A binder for this site on the Nudix hydrolase domain-containing protein from Halobacteria faced a mixed chemical problem. Aliphatic and aromatic side chains lay among histidines, arginines and carboxylates, so covering the nonpolar surface also meant accommodating polar groups that are costly to take out of water. Every structure and binding effect described here was predicted by computation, and none was measured.

Target sequence: MTEKSQDATTDTRTDSLTNLETLTDPARFRNHDGVRYEERTETHADADHYRAHSRGMAVVGVTAADSSVLVATHLEEPVALLPNARLEDGEGWLAAAERAVETLTDEPIDVGPPVLIRDLEHRLEGDDTAHTTSHTVIFEAAPEADGATAANLTARTTCNWDADWVHSFPDGCTATPERAAADIRLFLE

Starting sequence of the 65-residue minibinder: MKYIEIDLNKDYEYPFNDDDFGFLLIKIYKEDDGKYTVTVSSMNASYKFTVPPDEDDRLLIEVPV

All mutations were in the binder. Each variant was built on and compared with the reference, the best design up to that point.

## Variant 1: P15I+F23E

The P15I+F23E variant was predicted to engage the target less strongly than the starting design did. Binder loop residue P15 had rested against target E77, while F23, also in a loop, had nestled among target M57, V59, L81, N84 and A180. The variant could not be placed reliably, so its contacts were unknown. A carboxylate would plausibly be unwelcome in that largely nonpolar pocket, but the proline had changed too. The reference stayed.

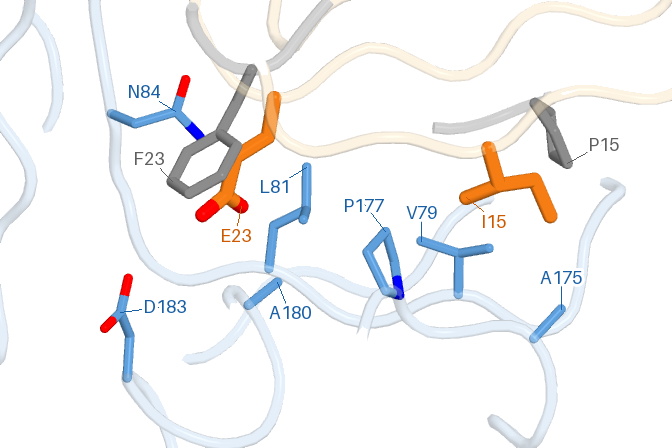
F23E and P15I are shown near target V79, L81, N84 and D183, with old side chains in gray, new ones in orange and target residues in blue. Only one of the repeated predictions is pictured each time, with dashes for its possible hydrogen bonds; only those that persist from model to model count as bonds in the text.

## Variant 2: M43Q

Were the binder to take on M43Q, the expected result would be a loss of binding. From its loop, binder M43 had contacted target A72, L81, N84, L104 and W161, with a backbone hydrogen bond to T158. No dependable binding arrangement emerged for Q43. Glutamine is about as large as methionine but ends in a polar amide, suggesting that this pocket needed hydrophobicity as well as bulk. The mutation was dropped.

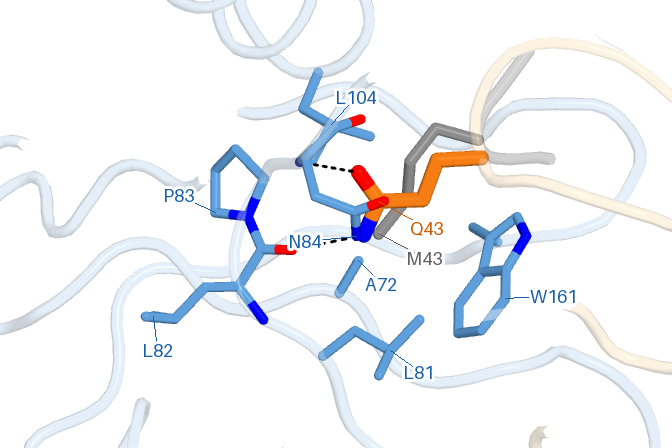
M43Q is shown with target A72, L81, L104 and W161.

## Variant 3: E5D+M43K

With E5D+M43K, the modelled interaction was severely undermined. Binder E5, in the first strand, had hydrogen-bonded to the backbone of target H49, and aspartate shortened its reach. Lysine brought a charge to the position facing target L104 and W161. Either could have hurt, and the variant's placement was too uncertain to say which. Neither was kept.

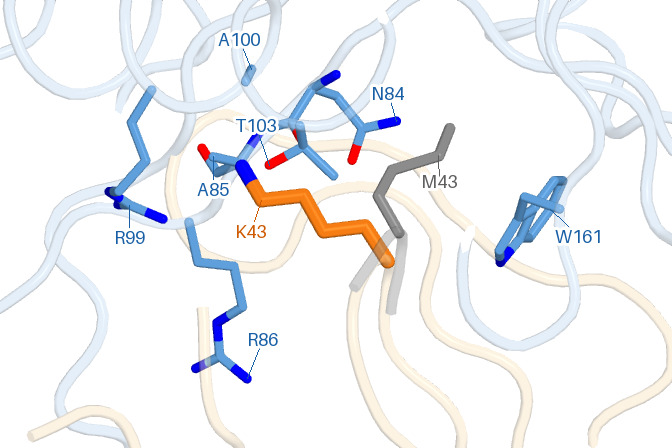
M43K is shown near target N84, T103 and W161, with the variant laid onto the earlier design's pose.

## Variant 4: M1F+M43G

With M1F+M43G, the binder was predicted to grip the target worse. Binder M1, at the chain's tip, had only grazed target H53, whereas glycine removed the whole side chain from the pocket around position 43. An emptied pocket seemed the likelier cause, although the model offered no trustworthy contacts to check. The reference was unchanged.

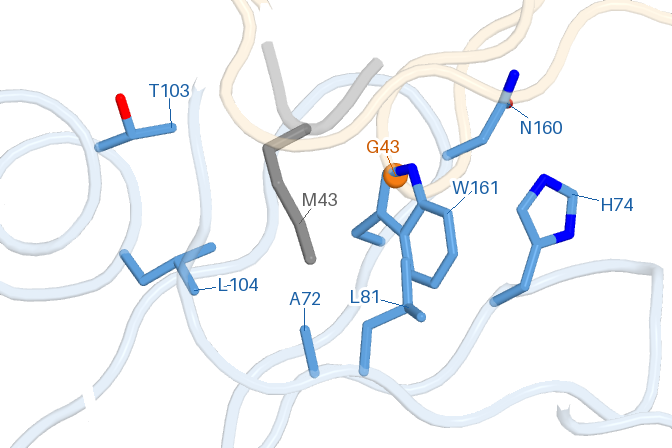
M43G is shown near target A72, L81, L104 and W161, with the variant laid onto the earlier design's pose.

## Variant 5: Y3V+D20Y

In computed binding, the Y3V+D20Y variant was about level with the reference. In the binder's first strand, V3 lost the contact that Y3 had made with target H53. Loop residue Y20 still lay against target H122, exchanged a hydrogen bond with it for one with T132, and removed a negative charge near target E42. Elsewhere, like charges drew together: binder K2 with target R86, and binder E5 with target D48. Gains and losses may have cancelled, and the pair was not adopted.

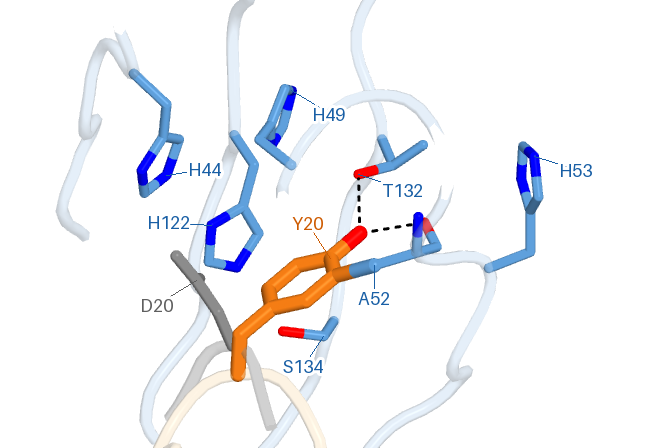
D20Y is shown with target H49, H53, H122 and T132.

## Variant 6: F23Y+M43L

The F23Y+M43L variant probably bound more strongly, according to the prediction. Binder Y23 preserved the phenylalanine's contacts and added a hydrogen bond to target D183, as suits a ring whose tip reaches a polar partner. Binder L43 remained hydrophobic, meeting target P83, L104 and W161, though methionine's other contacts disappeared. Binder K27 also settled against target E77. The mutations could not be credited separately, and both entered the new reference.

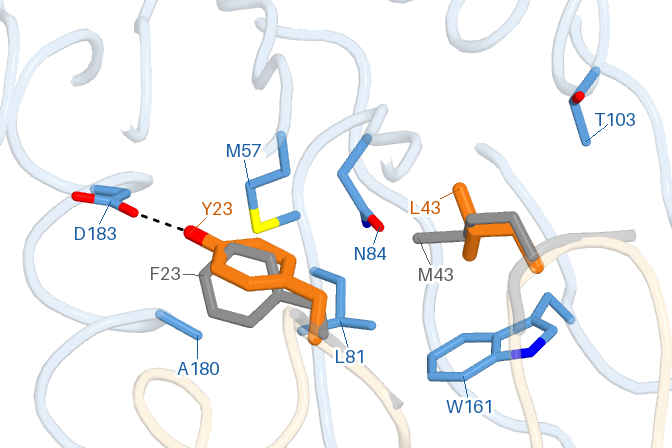
M43L and F23Y are shown with target M57, L81, N84, W161 and D183.

## Variant 7: E13A+S41Y

The E13A+S41Y variant engaged the target more strongly in the model than the reference did. Binder loop position 13 had no persistent target contact before or after. In the third strand, S41 had scarcely reached target H74, but Y41 lay against both H74 and N160. Binder Y14 also gained a hydrogen bond to target E77. The ring's extra coverage was a reasonable explanation, though an indirect effect of A13 remained possible. Both were carried forward.

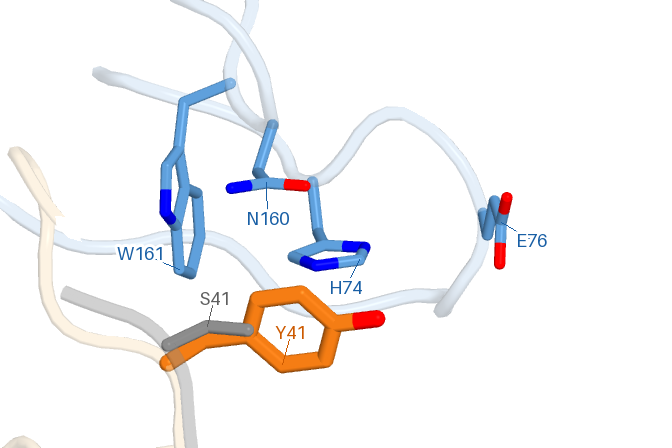
S41Y is shown with target H74, E76, N160 and W161.

## Variant 8: E5V+D19Y+N44Q

Adding E5V+D19Y+N44Q brought a predicted improvement in binding. Binder E5 had by now only brushed target D46; V5, a good strand former, fitted against D46 and H49 and made a backbone hydrogen bond to H49. In a binder loop, N44 had hardly reached target T103, whereas the longer Q44 hydrogen-bonded to T103 and the N84 backbone and touched A85.

Binder Y19 merely skimmed target R179, giving up aspartate's salt bridges to R40 and R179 and its backbone hydrogen bond to R51, but also its likely repulsion from E42. The bond from binder Y14 to target E77 vanished. Exposed salt bridges often contribute little, which may have made the trade affordable. All three mutations joined the reference.

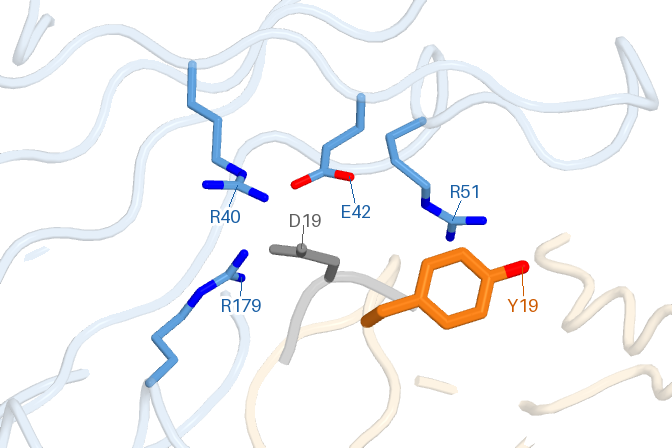
D19Y is shown with target R40, E42, R51 and R179.

## Variant 9: P15A+Y23D+Y41E

Owing to P15A+Y23D+Y41E, the computed interaction was greatly weakened. The binder shifted, and A15 lost proline's light touch on target E77. Binder D23 formed a salt bridge with target R179 but no longer reached V59, L81, A180 or D183. Binder E41 hydrogen-bonded to target H74 and N160. These new polar contacts apparently did not make up for losing two rings and a proline. The reference stood.

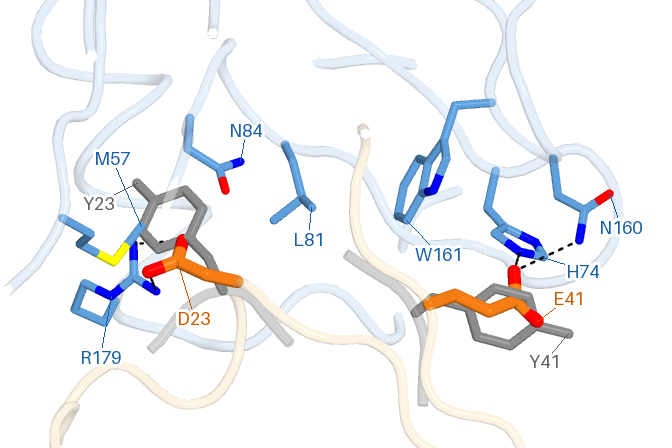
Y23D and Y41E are shown with target M57, H74, N160 and R179.

## Variant 10: F16I

With F16I, the binder was expected to grip the target better. Neither side chain at this loop position contacted the target consistently, so direct contacts did not explain the gain. However, neighbouring binder P15 now met target V79, and binder L25 moved from target H74 and E77 to the more hydrophobic W161 and P177. Isoleucine may have reshaped the loop and helped these residues seat. This variant became the reference.

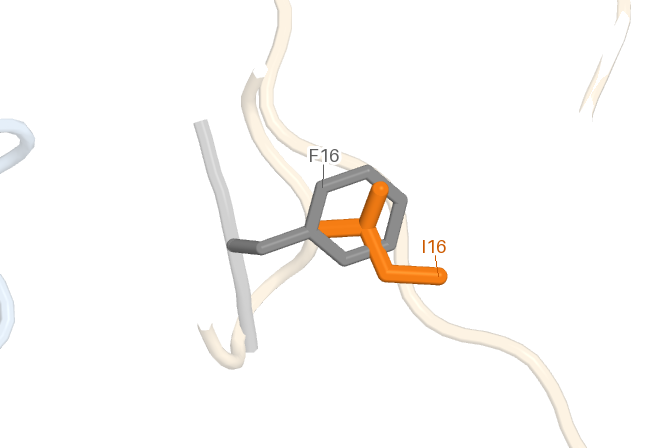
F16I is shown with no target residue close enough to be drawn.

## Variant 11: D20L+F21L+Y23Q

Predicted binding was impaired in the D20L+F21L+Y23Q variant. Binder L20 left target E42 for H49, Y50 and H122, while L21 traded target H49 for R86. Binder Q23 hydrogen-bonded to target N84 and D183 but lost V59 and A180, and binder L43 lost target T103. Keeping the D183 bond was thus insufficient here. The missing ring may have mattered, although two other loop residues changed with it. None was retained.

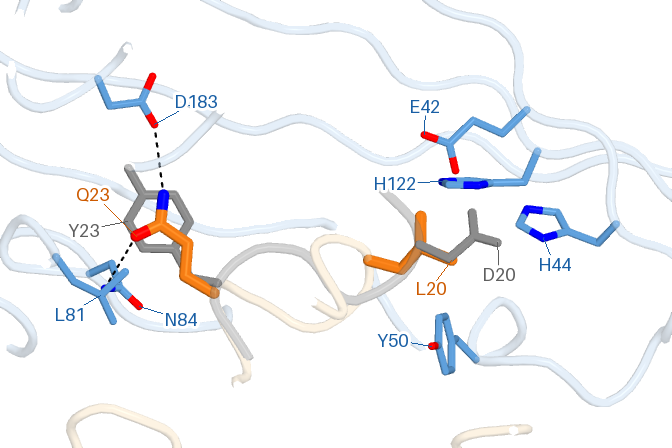
Y23Q and D20L are shown with target E42, Y50, N84, H122 and D183.

## Variant 12: L43P+V65L

The L43P+V65L variant probably bound less strongly, judging by the model. In the reference, binder L43 touched target P83, N84, T103, L104 and W161; P43 kept only N84. Terminal binder residue L65 made fuller contact with target R86 than valine had, while binder L25 slipped from target P177 back to H74 and E77. Proline is nonpolar, but presumably lacked the reach to fill the pocket. Both mutations were discarded.

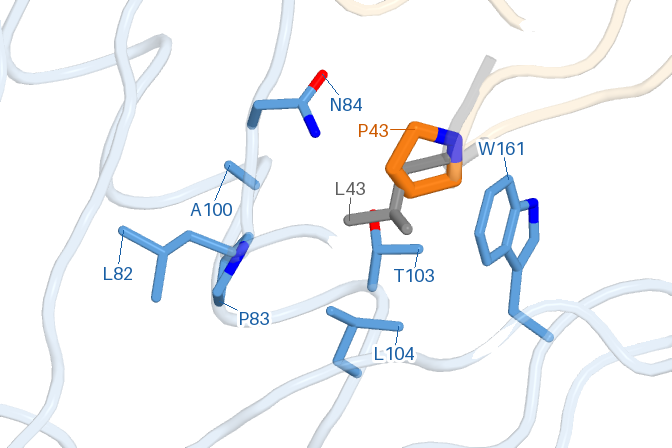
L43P is shown with target P83, N84, L104 and W161.

## Variant 13: Y3F+L43A

The Y3F+L43A variant was computed to engage the target less strongly than the reference did. Binder F3 still touched target D48 but lost Y3's backbone hydrogen bonds to D48 and Y50. Binder A43 reached only target N84, and neighbouring Q44 lost its bond to target T103. The result again suggested that position 43 needed bulk, though the lost backbone pairing could have contributed. The reference held.

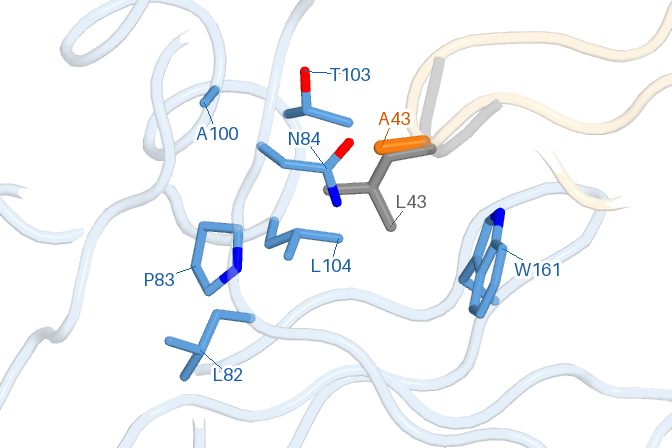
L43A is shown with target P83, N84, T103, L104 and W161.

## Variant 14: N17Y+Y19P+Y41E

Introducing N17Y+Y19P+Y41E led to a predicted loss of binding. Binder loop residue Y17 touched target P177 just as asparagine had. Binder Y19 had come to spread across target R40, L120 and R179 in the reference, whereas P19 only grazed R179. Binder E41 replaced the ring's contact with target H74 and N160 with hydrogen bonds. Reduced aromatic coverage was a plausible cause, and the set was not kept.

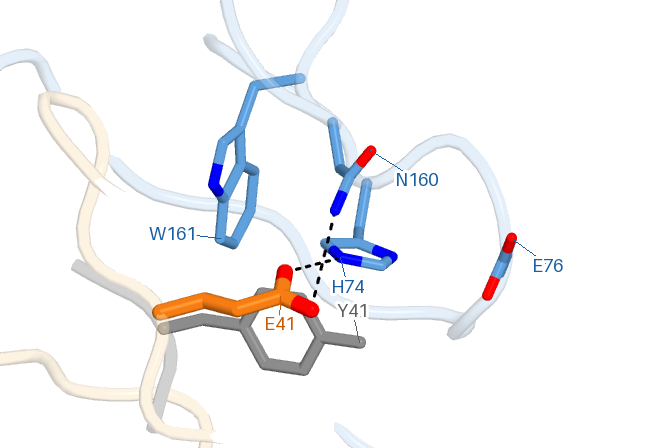
Y41E is shown with target H74, E76, N160 and W161.

## Variant 15: P15D+D18S+R58E

With P15D+D18S+R58E, the modelled interaction was badly undermined. Binder D15 lost proline's contacts with target E77 and V79, and loop position 18 remained uninvolved. In the fifth strand, binder E58 lost arginine's faint contact with target D46. The binder moved, separating its L25 from target W161, though its D20 gained a salt bridge to target R179. New carboxylates at positions that had faced acidic residues may have compounded the loss of proline. The reference was retained.

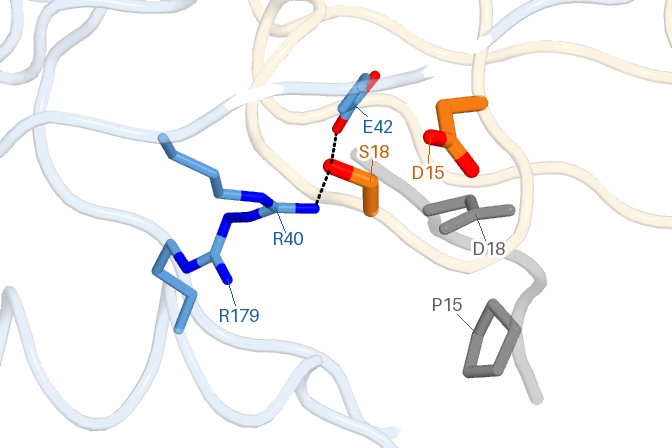
P15D and D18S are shown with target R40, E42 and R179, with the old binder laid onto the new pose.

## Variant 16: P15A

With P15A alone, the binder was predicted to grip the target far worse. Binder A15 left target E77 and V79 and only brushed H49. The whole binder shifted, and its Y3, N17 and L25 parted from target D48, P177 and W161, respectively. Such widespread changes suggested that proline's rigid ring organized the loop. Losing it might also account for much of the decline in variants 1, 9 and 15. The mutation was rejected.

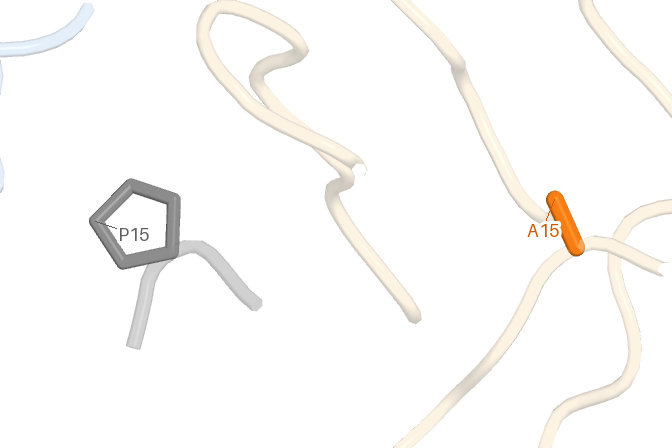
P15A is shown with the old binder laid onto the new pose and no target residue close enough to be drawn.

## What the target wanted

The best design was variant 10, carrying E5V+E13A+F16I+D19Y+F23Y+S41Y+M43L+N44Q. It had a confidently modelled interface and far better predicted binding than the start.

Final sequence: MKYIVIDLNKDYAYPINDYDFGYLLIKIYKEDDGKYTVTVYSLQASYKFTVPPDEDDRLLIEVPV

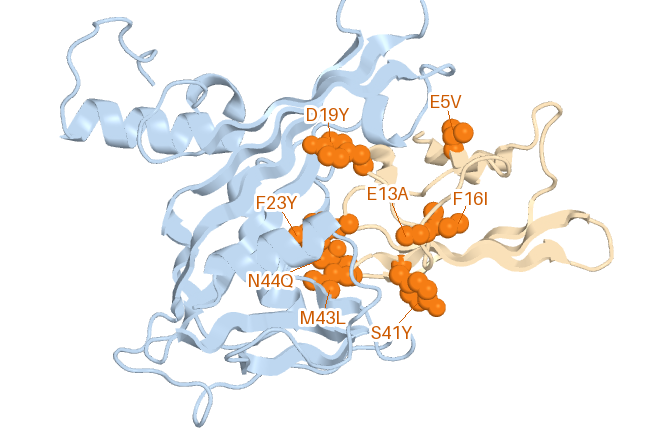
The final complex is shown with the target in pale blue, the binder in pale orange and side chains that differ from the start as orange spheres.

The predictions favored a sizeable hydrophobic side chain, leucine or methionine, at binder position 43, against target L104 and W161. At binder position 23 they favored an aromatic ring among target M57, V59, L81 and A180, with tyrosine also reaching D183. The clearest single-mutation evidence beyond position 43 supported binder P15 beside target E77 and V79, followed by I16, which seemed to act indirectly.

Supporting features, never tested alone, were binder Y41 against target H74 and N160, Y19 across the target's arginines, Q44 bonded to target T103, and Y3 and V5 along target residues 48 to 50.

The predictions argued against replacing the binder's P15, putting a small or polar residue at position 43, or exchanging the rings at positions 23 and 41 for acids or, at 23, an amide. Most of those changes came in combinations, but the pattern was consistent: new hydrogen bonds and salt bridges did not rescue designs that gave up close nonpolar contact.